A helical surface that mixes leucines and methionines with charged side chains poses a double problem: a binder must cover the nonpolar groups while leaving each nearby charge a partner or access to water. Here that surface belonged to a DNA-binding FrmR family transcriptional regulator, and the binder was a nanobody.

Target sequence: MTTQPHTPTQATTAAPTRGYTATKDQLLTRIRRIEGQVRGIEKMVEDDRYCIDVLTQISAIQAALDKVGLGLLDGHARHCMHEGAEQGRSDQMATEMMAAVGRLMKRG

Starting nanobody: EVQLVESGGGLVQPGRSLTLSCAASGFAVSNAVLGWYRQAPGKQRELVAAILRDGTLYADSVKGRFTISRDNAKNSIYLQMNSLRPEDTALYYCAAIDLGTAARYWGQGTQVTVSS

Predicted structure:
């Protein structure tokens, strides 16, 4: 997934794979677990399971996704504040981070 | 149980300062995304300041006047509000996302009224 904001930009000096490899592997492991949980919901619906049991599993998936989102926010904020200051984009990145924090606060 | 309890609101004259406090219990402020929201009558709640583990963020309307901070030893969050204006009048809420659990917490709010 590469949702680039508006123009292709590839000039980053921070991006050998070394510094984020463990974080990326942890994120992918969590995402793969979530994929399995979603397939589990599909099977529960196929098997006509009680709707409250399905809703409980949906809530568990939502919590797991929130943890992935928080991990991305925390790691991205550190990286963006450092890189944004160097590239003169601090105001734009602060605005984007405020919106991201606002979205996560509203979920529940 | 988790609680966020705000204090420090009141009636102040324009140009004066206030410090809001938010005492947290049941989670560590050092491992959380923390924020102050405000809601004026008839308006939507807006995020005015946030503190992450590695930095602080401010809405443009308060930048340079408000400062968010935390004290890990007291497990508390603060909002220093300087150069207050009538448009800062609102109910101010402390809010948190625990990074360990992703759980979200809100306080009940403290009223700030800025008028002559």

All structures and effects on binding were computed, and none was checked by experiment. Numbering is sequential along each chain, not an antibody scheme, and residues are the nanobody's unless assigned to the target.

At the start, the binding loops CDR2 and CDR3 and part of the framework met the target. Each variant was compared with the best design so far, the parent sequence, and its substitutions were carried forward only if it ranked better.

Valine in place of Leu99, in CDR3, left the ranking about the same. Leucine had rested against target Leu70, which the shorter valine hardly reached, so that contact seemed to contribute little.

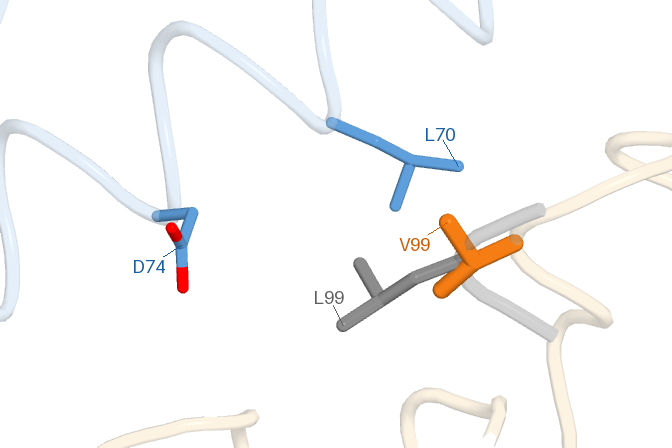
Valine in place of Leu99 near target Leu70 and Asp74, with the old side chain gray, the new one orange and target residues blue. The close-ups each come from a single predicted structure, whose polar contacts are dashed; the text follows the consensus of the predictions, so the two can differ.

Arginine in place of Leu99 ranked better and entered the parent sequence. It traded packing on target Leu70 for a salt bridge to target Asp74. The Gly100 backbone also gained a hydrogen bond to target Lys67, and Asp54 no longer sat close to the like charge of target Asp74. A long, positive side chain apparently suited this acidic spot.

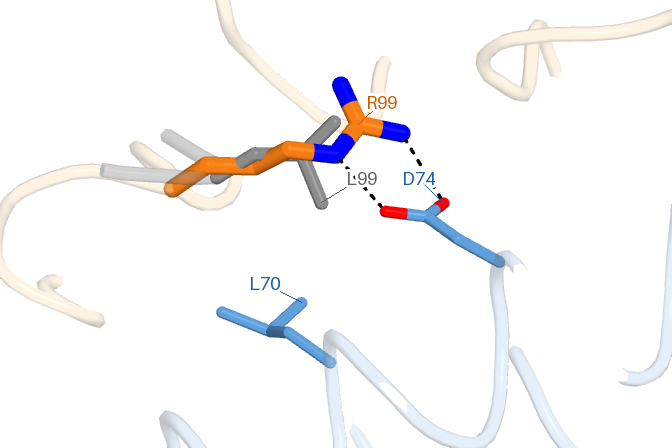
Arginine in place of Leu99, with target Leu70 and Asp74.

A CDR2 variant with tyrosine in place of Arg53, alanine in place of Gly55 and threonine in place of Tyr58 ranked worse. Tyr53 and Ala55 packed against target Arg78 and Met81, respectively, but salt bridges from Arg53 to target Asp74 and from Asp54 to target Arg78 disappeared. The added packing may not have repaid the lost charge pairs.

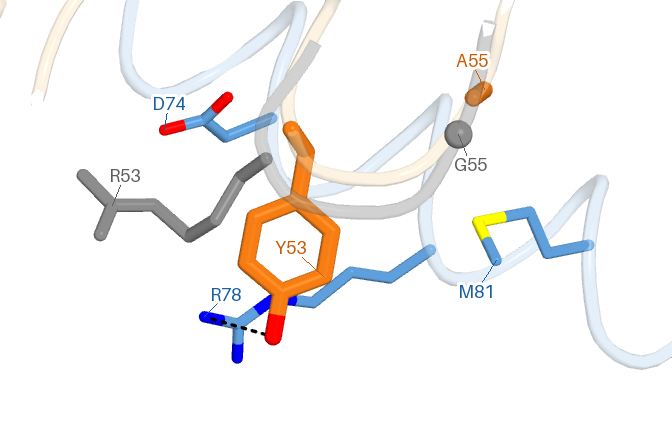
Tyrosine in place of Arg53 and alanine in place of Gly55, with target Asp74, Arg78 and Met81.

Tyrosine in place of Gly55, tryptophan in place of Asp98 and histidine in place of Ala102 together ranked far worse. In the parent sequence, Ala102 had packed against target Asp66, while the other two only grazed the target. The variant could not be placed reliably, so crowding by three larger side chains remained a conjecture.

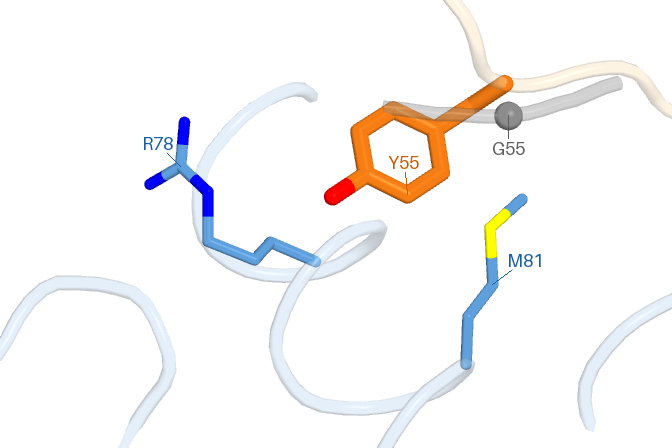
Tyrosine in place of Gly55, laid onto the parent sequence's pose beside target Arg78 and Met81.

With tyrosine in place of Leu57, isoleucine in place of Asp98 and glutamate in place of Arg104, the design ranked far worse. Leu57 had covered target Ala94, Met97 and Met98, and Arg104 had paired with target Asp66 while hydrogen bonding to the target backbone. No dependable binding arrangement emerged. Reversing a charge beside an aspartate was a plausible cause, though it was not tested alone.

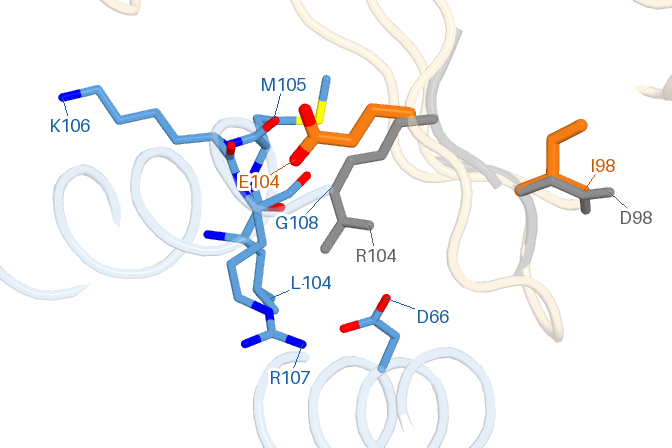
Glutamate in place of Arg104 and isoleucine in place of Asp98, laid onto the parent sequence's pose near target Asp66 and Leu104 through Gly108.

Glycine in place of Ala59, in CDR2, made no appreciable difference to the ranking. Both residues merely brushed target Met98, so the methyl group probably did little at the interface.

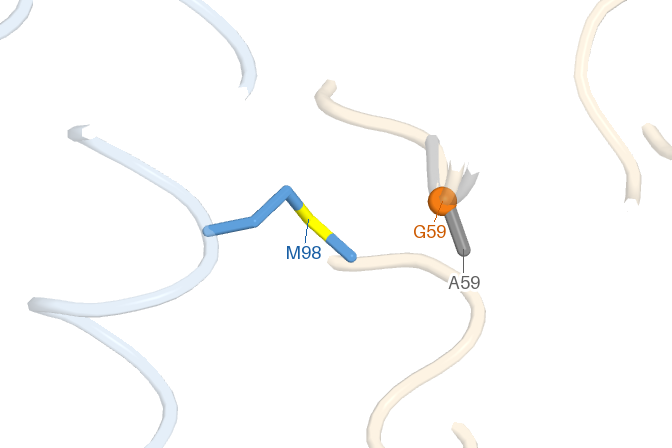
Glycine in place of Ala59, with target Met98.

Isoleucine in place of Arg99 ranked worse. The salt bridge to target Asp74 vanished, Asp54 again lay near that negative charge, and isoleucine scarcely reached target Leu70. Taken with leucine and valine, this suggested that position 99 gained more from charge pairing than from nonpolar bulk.

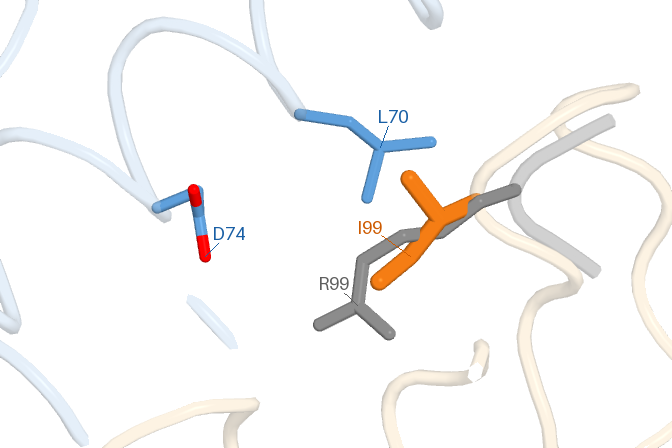
Isoleucine in place of Arg99, with target Leu70 and Asp74.

In CDR1, tryptophan in place of Val33 ranked worse. Valine had made only glancing contact with target Leu70, Leu73 and Val101, and the variant had no trustworthy placement. The rigid double ring may have been too large for the space.

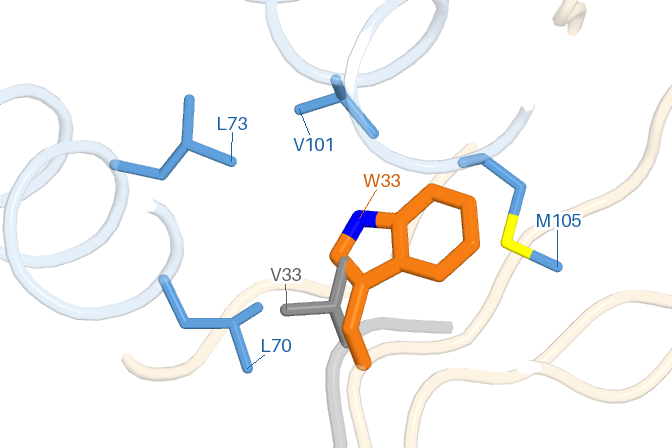
Tryptophan in place of Val33, with target Leu70, Leu73, Val101 and Met105.

The ranking held about level with leucine in place of Asp98, in CDR3. Neither side chain did more than skim target Leu70, which probably left the added hydrophobic surface little to bury itself against.

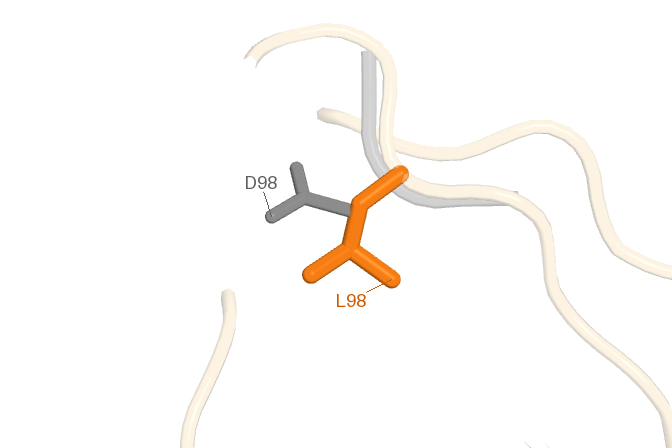
Leucine in place of Asp98, with no target residue near enough to draw.

Valine in place of Ala50, in CDR2, with leucine in place of Ile97, in CDR3, ranked about the same. Val50 gained packing against target Met98 and Val101, while Leu97 kept target Leu70 and Leu104 but lost target Met105. The effects may have cancelled, or both may have been small.

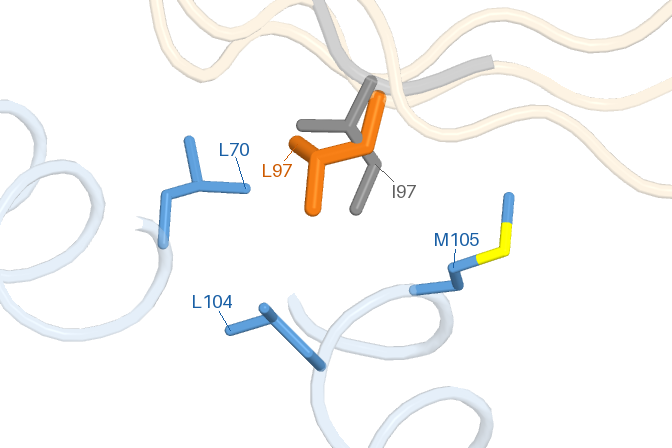
Leucine in place of Ile97, with target Leu70, Leu104 and Met105.

Asparagine in place of both Arg53 and Tyr58, together with leucine in place of Ala102, left the ranking essentially unchanged. Asn53 replaced the salt bridge to target Asp74 with a hydrogen bond, and Leu102 lay against target Asp66 as alanine had. Elsewhere, Asp60 gained a hydrogen bond to target Thr95 while CDR3 lost some contacts. A neutral polar residue at position 53 seemed tolerable in this combination.

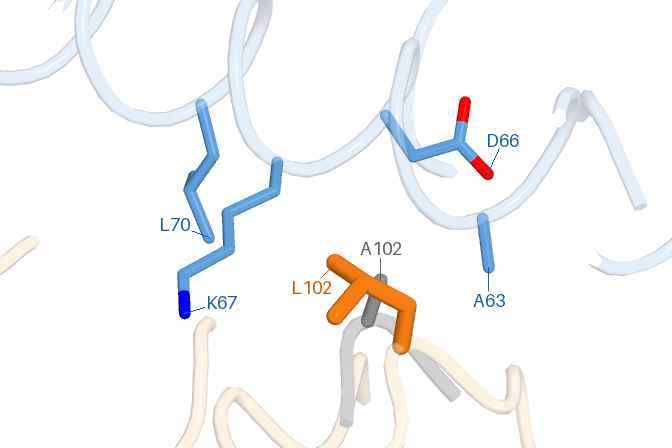
Leucine in place of Ala102, with target Ala63, Asp66, Lys67 and Leu70.

Leucine in place of Val33, combined with glycine in place of Tyr58, ranked better, and both joined the parent sequence. Leu33 packed against target Leu70, Leu73, Val101 and Met105, a nonpolar patch that valine had hardly reached. Position 58 stayed at the fringe of target Met98. The contacts pointed to leucine, longer than valine yet smaller than tryptophan, although neither substitution was tried alone.

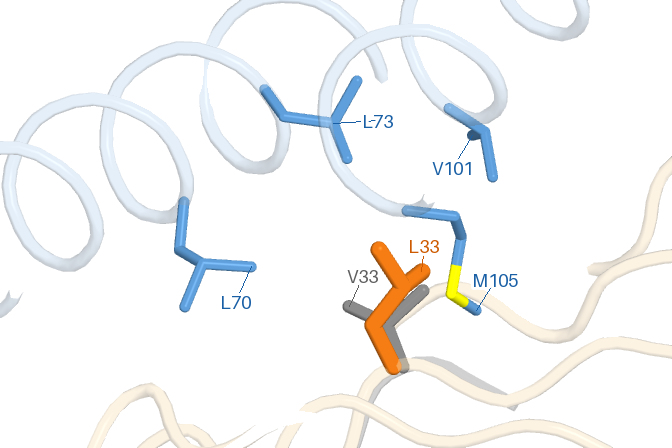
Leucine in place of Val33, with target Leu70, Leu73, Val101 and Met105.

On its own, leucine in place of Ile97 ranked about level with this new parent sequence. It again kept target Leu70 and Leu104 and gave up target Met105, suggesting that either isomer could serve.

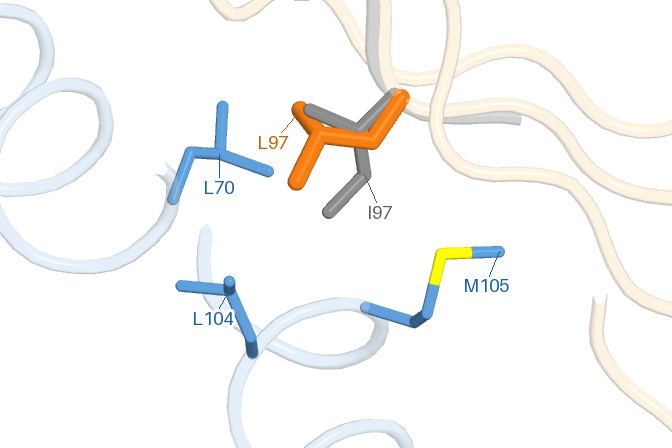
Leucine in place of Ile97, beside target Leu70, Leu104 and Met105.

Proline in place of Asp54, leucine in place of Ile97 and serine in place of Gly100 ranked better, and all three were kept. Where aspartate had by then made only marginal contact, the proline ring lay against target Ala77, Arg78 and Met81. Nearby, Leu52 gained target Ala77 and Met97, though Arg53 lost its salt bridge. Ser100 preserved the backbone hydrogen bond to target Lys67, and Leu97 had been neutral alone, so proline was the likeliest contributor, without being proven so.

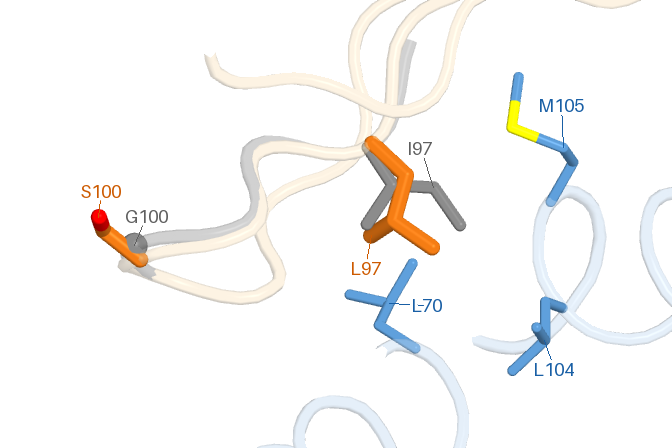
Leucine in place of Ile97 and serine in place of Gly100, with target Leu70, Leu104 and Met105.

The variant with tyrosine in place of Arg53 and arginine in place of Gly58 ranked far worse. Tyr53 made little of the contact that arginine had with target Asp74, Arg58 remained peripheral, and Leu33 lost target Leu73. New framework contacts with target Gly102 and Lys106 hinted at a shifted nanobody, but the contacts did not readily explain so large a drop.

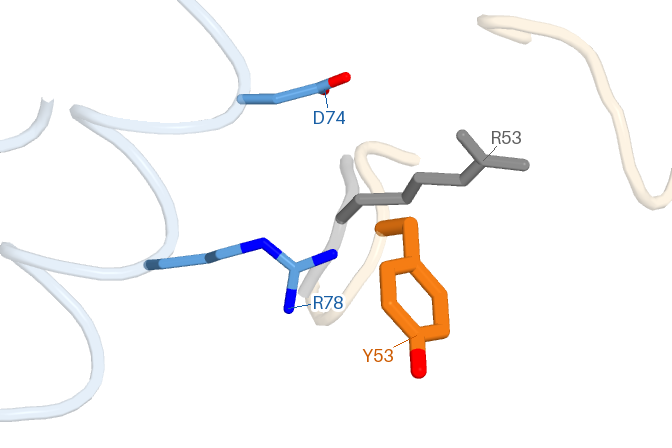
Tyrosine in place of Arg53, with target Asp74 and Arg78.

Isoleucine in place of Leu52 and glycine in place of Leu57, both in CDR2, ranked far worse. Ile52 kept target Met97 and exchanged target Ala77 for target Val101. Glycine, lacking a side chain, surrendered the packing on target Ala94, Met97 and Met98. Uncovering that patch was probably costly, though the two effects were not separated.

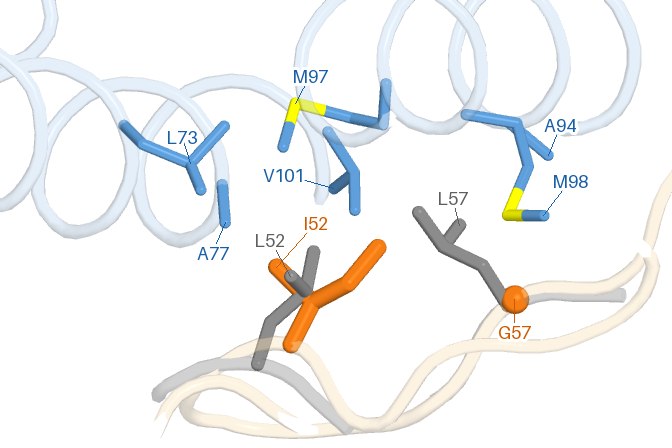
Isoleucine in place of Leu52 and glycine in place of Leu57, with target Leu73, Ala77, Ala94, Met97, Met98 and Val101.

The best design overall ranked far better than the start and carried Leu33, Pro54, Gly58, Leu97, Arg99 and Ser100. Its interface was predicted with moderate confidence.

Final nanobody: EVQLVESGGGLVQPGRSLTLSCAASGFAVSNALLGWYRQAPGKQRELVAAILRPGTLGADSVKGRFTISRDNAKNSIYLQMNSLRPEDTALYYCAALDRSTAARYWGQGTQVTVSS

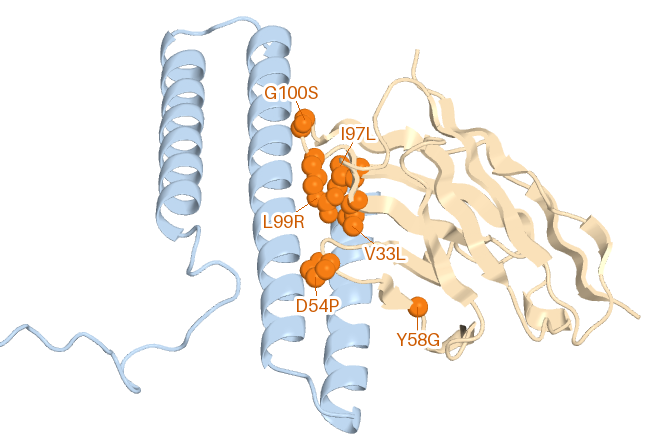
The final complex, with the target pale blue, the nanobody pale orange and side chains that differ from the start as orange spheres.

For this target, the predictions favored medium-sized aliphatic side chains over the nonpolar helical face: leucine at 33, 52 and 57, and leucine or isoleucine at 97. Framework Tyr37 and Leu47 completed that cover, and Pro54 extended it toward target Met81. At the acidic positions, they favored Arg99 paired with target Asp74, and the best design retained Arg104 against target Asp66 and the target backbone. Positions 59 and 98 offered little in the single substitutions tried.

The predictions argued against tryptophan at 33 and against exchanging Arg99 for an aliphatic residue. Less certainly, because each came with other substitutions, they also disfavored tyrosine at 53, enlarging Gly55, replacing Leu57 with glycine or tyrosine, and reversing the charge of Arg104.